Interviewer: The target is ubiquitin carboxyl-terminal hydrolase from Entamoeba: MVEECWNKITTTAEIFQKYCSEIGVDEIHFEDVYSLEEQLDKETKGFIVSLPYPIQNIHFYENNYQTEHHPIFIQQTIGNICPLMAVIHILINSPSVKYQNDGVYGCFVHSLQQTQTKEEIAQCFQVFKQVHLQMSRECSTKEDEERENTHEVYHCIAIIPFDSYIFVLDGRKGSYCVLSLPSRSSFVSQALSFICDNAPSNGLFSVVSLR

The starting minibinder is: MKFKKVTVEEFKEKLNILKEKYGDEKIHSDPKAVKEVLEIFEELLMGASGGDLTDDAPSFSKEELKEFNPHEKKVIKIVFWYFGKKLREEKAKQ

Computed backbone of the complex, before any changes:
Amino acid sequence: MVEECWNKITTTAEIFQKYCSEIGVDEIHFEDVYSLEEQLDKETKGFIVSLPYPIQNIHFYENNYQTEHHPIFIQQTIGNICPLMAVIHILINSPSVKYQNDGVYGCFVHSLQQTQTKEEIAQCFQVFKQVHLQMSRECSTKEDEERENTHEVYHCIAIIPFDSYIFVLDGRKGSYCVLSLPSRSSFVSQALSFICDNAPSNGLFSVVSLR
Amino acid sequence: MKFKKVTVEEFKEKLNILKEKYGDEKIHSDPKAVKEVLEIFEELLMGASGGDLTDDAPSFSKEELKEFNPHEKKVIKIVFWYFGKKLREEKAKQ
Repeated sequence: MVEECWNKITTTAEIFQKYCSEIGVDEIHFEDVYSLEEQLDKETKGFIVSLPYPIQNIHFYENNYQTEHHPIFIQQTIGNICPLMAVIHILINSPSVKYQNDGVYGCFVHSLQQTQTKEEIAQCFQVFKQVHLQMSRECSTKEDEERENTHEVYHCIAIIPFDSYIFVLDGRKGSYCVLSLPSRSSFVSQALSFICDNAPSNGLFSVVSLR
Repeated sequence: MKFKKVTVEEFKEKLNILKEKYGDEKIHSDPKAVKEVLEIFEELLMGASGGDLTDDAPSFSKEELKEFNPHEKKVIKIVFWYFGKKLREEKAKQ
């Protein structure tokens, strides 16, 4: 029996920006991050990091520290949607995010509030299917067509601030991971340091900020 | 370790050599080409004696980044993350 898989999307600020506009989330801004030394907005809601598969799992503190208050974590159940999972993990854990109540994201949030099981929560993602298929068609390039011939898969994670801690939310894991305890360093500084320490040395990865 | 402050012009000079050899796409997507990219920029950023040196990792401002096309920006990302990581690792040993 084959698990449900959607088409891949490109993990760039442009595609995420358009995706979020199409699902009714406005007044947010995605930026591609070019370096550790880039001066980013201190109001950054989170980072989306694409890393080559397989990910070096020892860098994510999988069996880590639990916190009394933690972000909403959703396990991924649809193949190839890790970019969407990363975006959603940032959005649902950012209370300042504005969205259209009758848009796709609004419907998702309302459905999520009415669910009680992990299976019901996973089903809520079906509201994104049409937009996701549209976005995947708009991502199609000769480069993307050639990528279809490899089974090497890039994996996306979200890094967010929550309750003075920093969390990694990776929908392919069983739970959230606590990245660091509170420190004098800003969220942005600590997140970029984590990314730097775990990025592949050949530079084949991407970082997108969301504010 | 210290890095030479590199102008947009100096960076583009090396990019043009690499683009001539590999084409616009492979300089940021082919592992063999990327290895040579990193070697050339290591020589540019660390091989010089004299001139302006800095303790900071290589970077460009947003205005400087506008001087580059999308393929060149992808190479800049690769180079700057690579050397930023090396600098960070060296400082951690102190």

Every structure and outcome here is a computed prediction, not a measurement.

Does the binder's K85E variant lose affinity for the target?

Designer: Yes, predicted affinity drops, so Lys85 stays. On binder helix 4, this lysine rests against target Cys196 and hydrogen-bonds to the backbone of target Ala199. Glutamate keeps the packing but loses the bond, although binder Lys77 gains one to target Gly203. A negative charge may be unwelcome so near target Asp197.

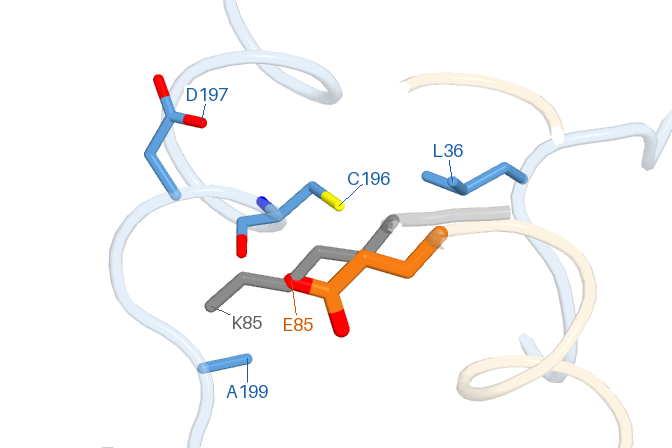
K85E near target Leu36, Cys196, Asp197 and Ala199, with the old side chain gray, the new one orange and target residues blue. Dashes in these pictures mark polar contacts in a single prediction; a bond that most other predictions lack is treated as absent in the text.

Interviewer: After H28L, how well does this binder bind?

Designer: About as well as before, by prediction, so the substitution is set aside. His28, in a binder loop, only grazes target Leu204, and leucine finds no lasting partner. There seems to be little contact to lose.

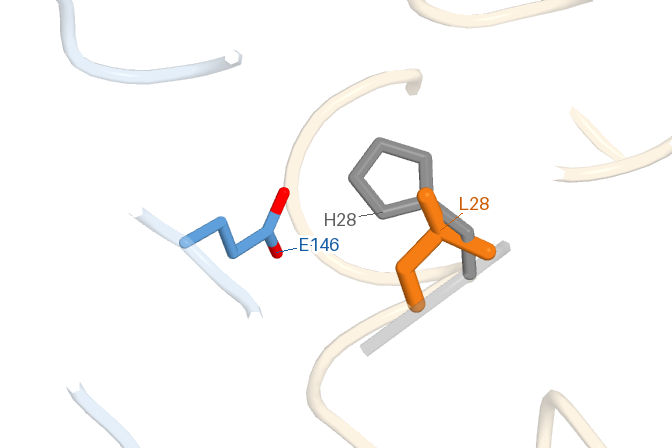
H28L with target Glu146, the old binder overlaid on the new pose.

Interviewer: Would I76Y, F80T and K85V together make binding worse or better?

Designer: Worse, in the prediction, and none is kept. On binder helix 4, Ile76 and Phe80 brush target Tyr34, with Phe80 also near target Ser35, while Lys85 reaches target Cys196 and Ala199. This candidate cannot be placed reliably on the target, so its contacts are unknown and no single substitution takes the blame.

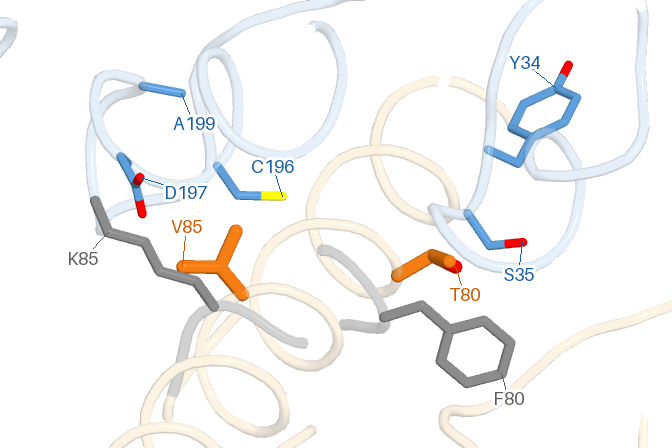
K85V and F80T with target Tyr34, Ser35, Cys196, Asp197 and Ala199.

Interviewer: What is the net effect of A57Y, K62H and I78N?

Designer: No net effect is predicted, so the starting design stands. Binder Tyr57 extends a loop contact with target Glu37 to Leu36 and adds a backbone hydrogen bond. On helix 3, binder His62 loses the lysine's salt bridge to target Glu31, while binder Asn78 lies against target Gly203 as isoleucine does. Gains and losses may cancel.

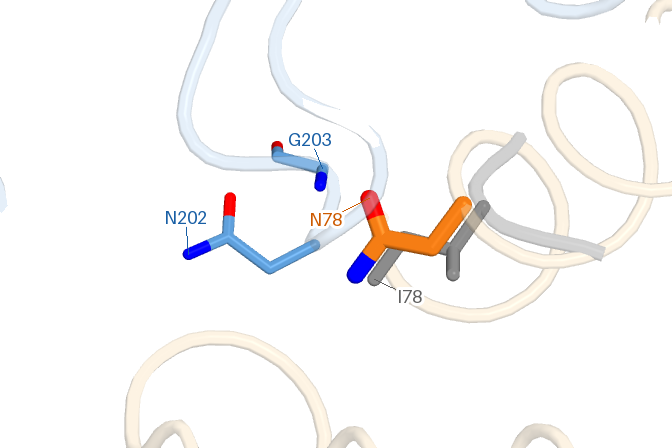
I78N beside target Asn202 and Gly203.

Interviewer: Does the R88Y variant lose affinity?

Designer: No, predicted affinity is preserved, but without a gain the substitution is not kept. Arg88, on binder helix 4, hydrogen-bonds to target Ser193 and forms a salt bridge with target Asp197. Tyrosine gives up both yet still packs against target Ser193 and Cys196, suggesting those polar links are dispensable here.

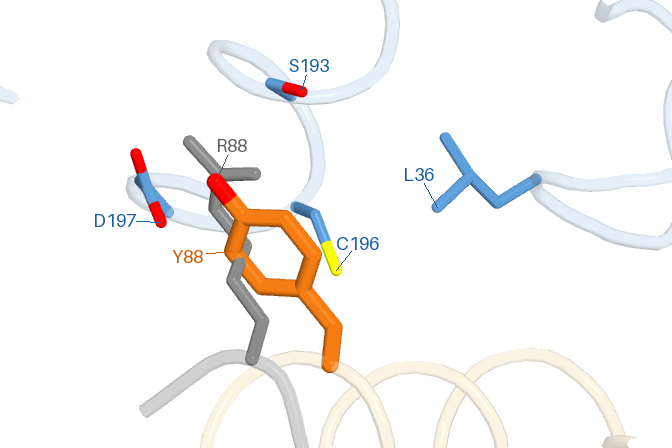
R88Y among target Leu36, Ser193, Cys196 and Asp197.

Interviewer: How well does the binder bind after A57E?

Designer: It is expected to bind about as well as before, and Ala57 stays. The glutamate reaches target Leu36 and hydrogen-bonds to the backbone of target Glu37. It also sits near that residue's negative charge, which may offset the added contact.

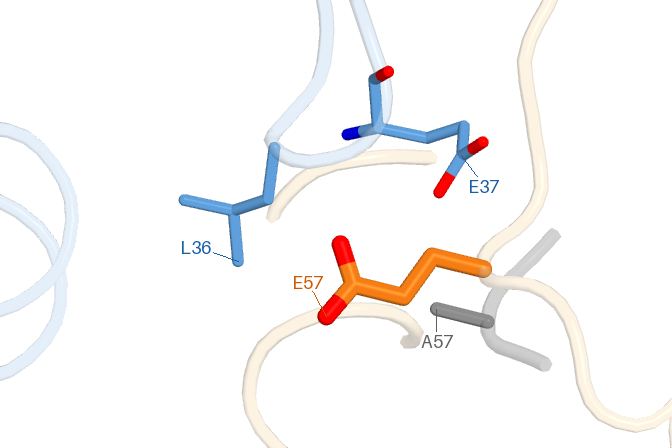
A57E next to target Leu36 and Glu37.

Interviewer: Would the opposite charge, A57K, make binding worse or better?

Designer: Neither, as modelled, so it is not adopted. The lysine hydrogen-bonds to target Ser35 instead of pairing with target Glu37, and alanine's packing there is lost. This loop position appears to tolerate either charge without profiting from it.

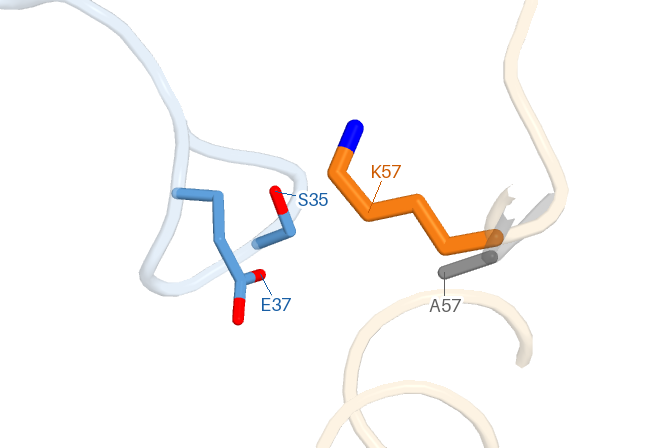
A57K with target Ser35 and Glu37, the old binder overlaid on the new pose.

Interviewer: What is the net effect of W81S?

Designer: A large loss in predicted binding, so Trp81 remains. From binder helix 4, its broad ring system contacts target Tyr34, Ser35, Leu36, Ile195, Cys196, Phe205 and Val207. With serine, no dependable binding arrangement emerges. A small polar side chain presumably cannot fill this largely hydrophobic pocket, leaving the binder without its anchor.

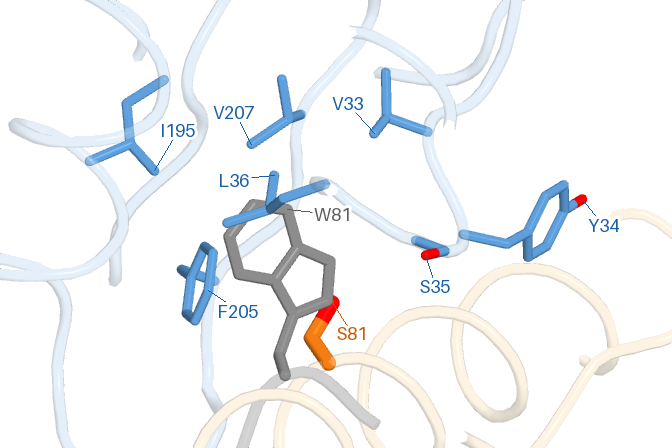
W81S amid target Val33, Tyr34, Ser35, Leu36, Ile195, Phe205 and Val207.

Interviewer: Does the H28N variant lose affinity?

Designer: No, it gains predicted affinity and becomes the best design so far. Asparagine is smaller than histidine and still polar, but both merely skim target Leu204 from the binder loop. The contacts do not explain the gain.

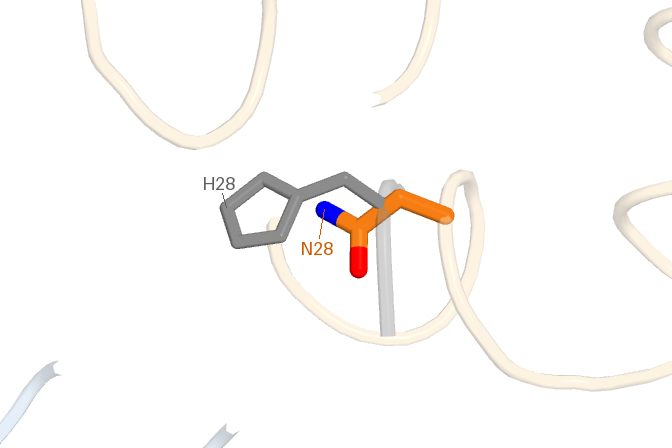
H28N, with no target residue close enough to draw.

Interviewer: With Asn28 in place, how well does the binder bind after I78Q?

Designer: Predicted binding is about the same, so this candidate is passed over. On helix 4, glutamine keeps isoleucine's contact with target Gly203, adds target Leu204 and hydrogen-bonds to the backbone of target Asn202. Contacts elsewhere are traded, perhaps evenly: binder Val34 gains target Leu204, for instance, while binder Trp81 loses target Leu36.

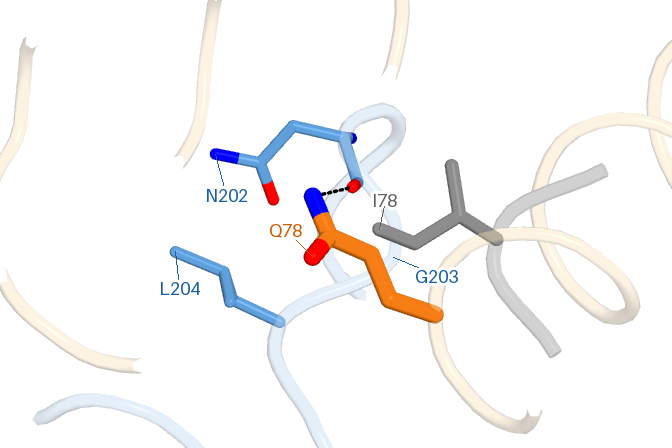
I78Q beside target Asn202, Gly203 and Leu204.

Interviewer: Would K62I, I76M and R88F make binding worse or better?

Designer: Far worse, by prediction, and all are dropped. Binder Ile62 cannot keep the salt bridge to target Glu31, and binder Met76 loses a faint contact with target Tyr34. Binder Phe88 lies against target Ser189 and Ser193 without arginine's hydrogen bond or salt bridge. Earlier candidates tolerate losing each bridge separately, so losing both may be the problem, though the replacement residues also differ.

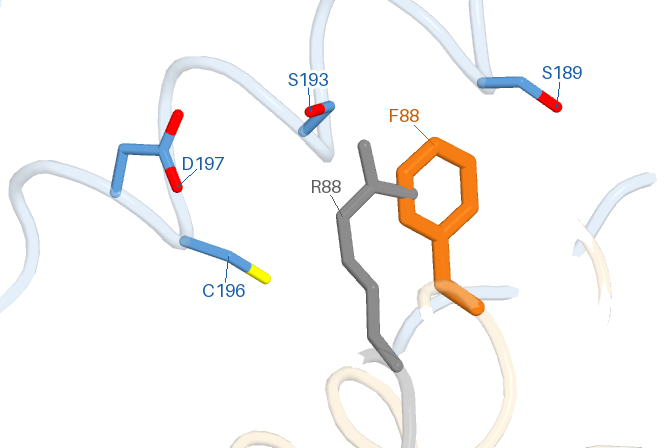
R88F with target Ser189, Ser193, Cys196 and Asp197.

Interviewer: What is the net effect of E25K, I27S and H71N?

Designer: A net gain in predicted binding, and all three join the best design so far. Binder loop positions 25 and 27 have no stable target contact before or after, while Asn71 on helix 4 newly grazes target Lys142. However, binder Asn28 now hydrogen-bonds to the backbone of target Asn202 and rests against target Leu204. The benefit may come indirectly through the binder loop, but no one substitution can be credited.

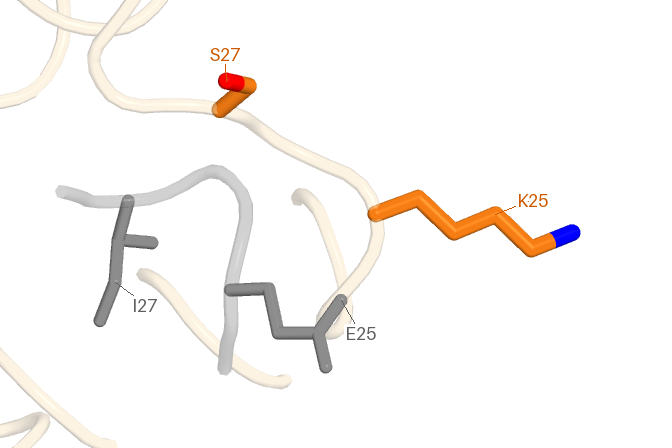
E25K and I27S, the old binder overlaid on the new pose, with no target residue close enough to draw.

Interviewer: Does a variant with K14A, D52E and N69T lose affinity?

Designer: Yes, computed affinity falls, and they are left out. Binder position 14 is on helix 1, the others are in loops, and none holds the target in either form. Yet binder Asn28 loses its links to target Asn202 and Leu204, which suggests an indirect cost of unclear origin.

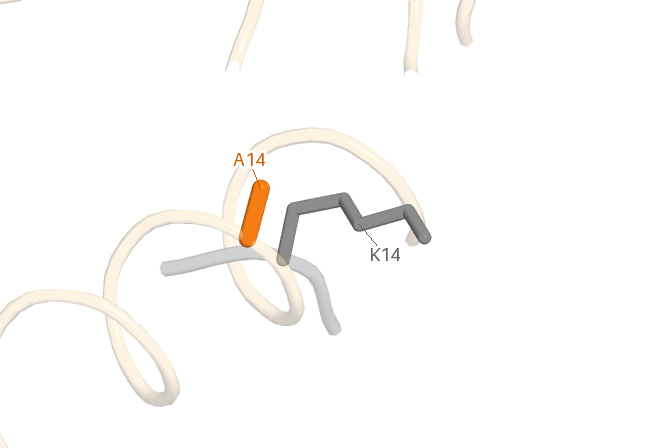
K14A, with no target residue near enough to show.

Interviewer: How well does the best design so far bind if it now receives I78Q?

Designer: Better than before, by prediction, and Gln78 is carried forward. Here isoleucine contacts target Asn202, whereas glutamine covers target Asn202 and Gly203 and hydrogen-bonds to the backbone of target Ser201. Binder Tyr82 also meets that serine, and binder Trp81 moves a hydrogen bond from the backbone of target Tyr34 to that of Val33. An amide plausibly suits this loop's accessible backbone, but its earlier neutral result suggests the benefit depends on the surrounding binder.

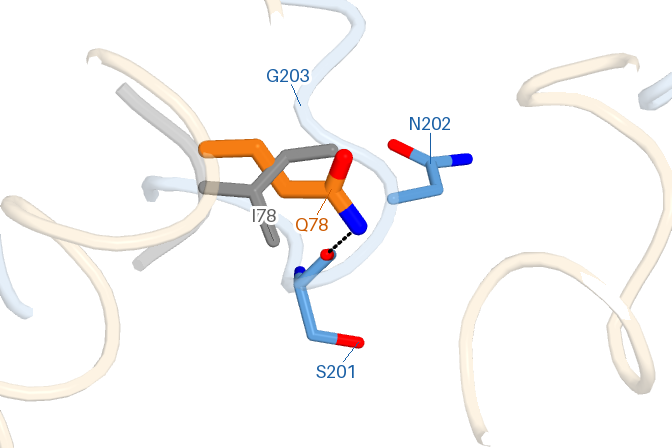
I78Q beside target Ser201, Asn202 and Gly203.

Interviewer: Would N28Y, Q78I and L87I make binding worse or better?

Designer: Much worse, as modelled, so none is retained. Binder Tyr28 and Ile78 lose the hydrogen bonds to the backbones of target Asn202 and Ser201, respectively, while position 87 on helix 4 stays out of contact. Q78I undoes the previous gain and so probably contributes, but the shares cannot be separated.

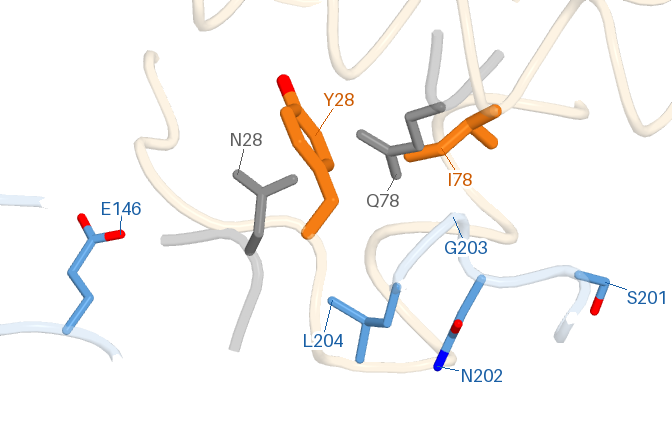
Q78I and N28Y with target Glu146, Ser201, Asn202, Gly203 and Leu204.

Interviewer: What is the net effect of K73I?

Designer: A large predicted loss, so Lys73 stays. On binder helix 4, it lies against target Tyr34. Isoleucine keeps that contact and adds target Asp32, but the binder shifts, breaking its Asn28 bond to target Asn202 and its Ser29 contact with target Asn149. A branched side chain may fit here only at the expense of the wider interface.

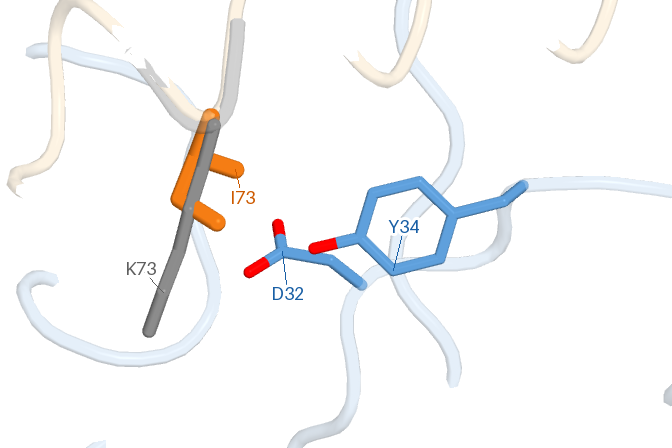
K73I with target Asp32 and Tyr34, the old binder overlaid on the new pose.

Interviewer: Does the S59Y variant lose affinity?

Designer: Yes, predicted affinity falls sharply, and Ser59 is kept. This binder loop residue lightly touches target Ser35 and Glu37, while tyrosine brushes only Ser35. Elsewhere, binder Gln78 loses its bond to target Ser201, and binder Ser29 and Phe80 lose their contacts with target Asn149 and Ser35. The bulkier ring may disturb how the binder sits.

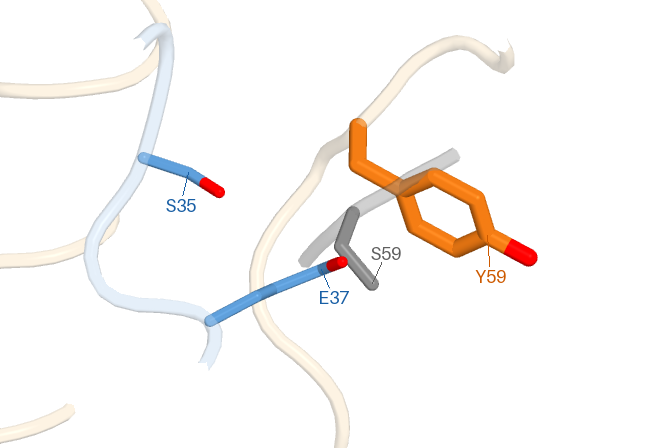
S59Y near target Ser35 and Glu37.

Interviewer: Which design is best overall?

Designer: The one carrying E25K, I27S, H28N, H71N and I78Q. It is predicted to bind far better than the start, with a confidently modelled interface.

Its sequence is: MKFKKVTVEEFKEKLNILKEKYGDKKSNSDPKAVKEVLEIFEELLMGASGGDLTDDAPSFSKEELKEFNPNEKKVIKQVFWYFGKKLREEKAKQ

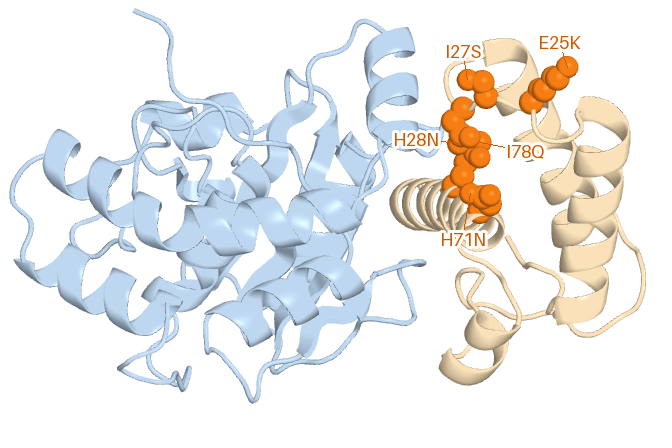
The final complex, with the target pale blue, the binder pale orange and side chains that differ from the start as orange spheres.

Interviewer: What does this target want from a binder?

Designer: The predictions favor a large aromatic anchor, binder Trp81, in the pocket around target Tyr34, Leu36, Ile195, Phe205 and Val207. Beside it, binder Leu65, Lys73 and Lys77 pack against target Tyr34. They also favor amides at binder positions 28 and 78, which bond to the backbone of target Asn202 and Ser201 in designs carrying Lys25, Ser27 and Asn71. Lysine is preferred to glutamate at binder position 85, while position 57 is permissive and position 88 accepts arginine or tyrosine.

They disfavor shrinking the anchor to serine, or placing isoleucine at binder position 73 or tyrosine at 59. More tentatively, they argue against making binder positions 62 and 88 hydrophobic together, and against changes, even distant ones, that loosen the binder's hold on the target loop from Ser201 to Leu204.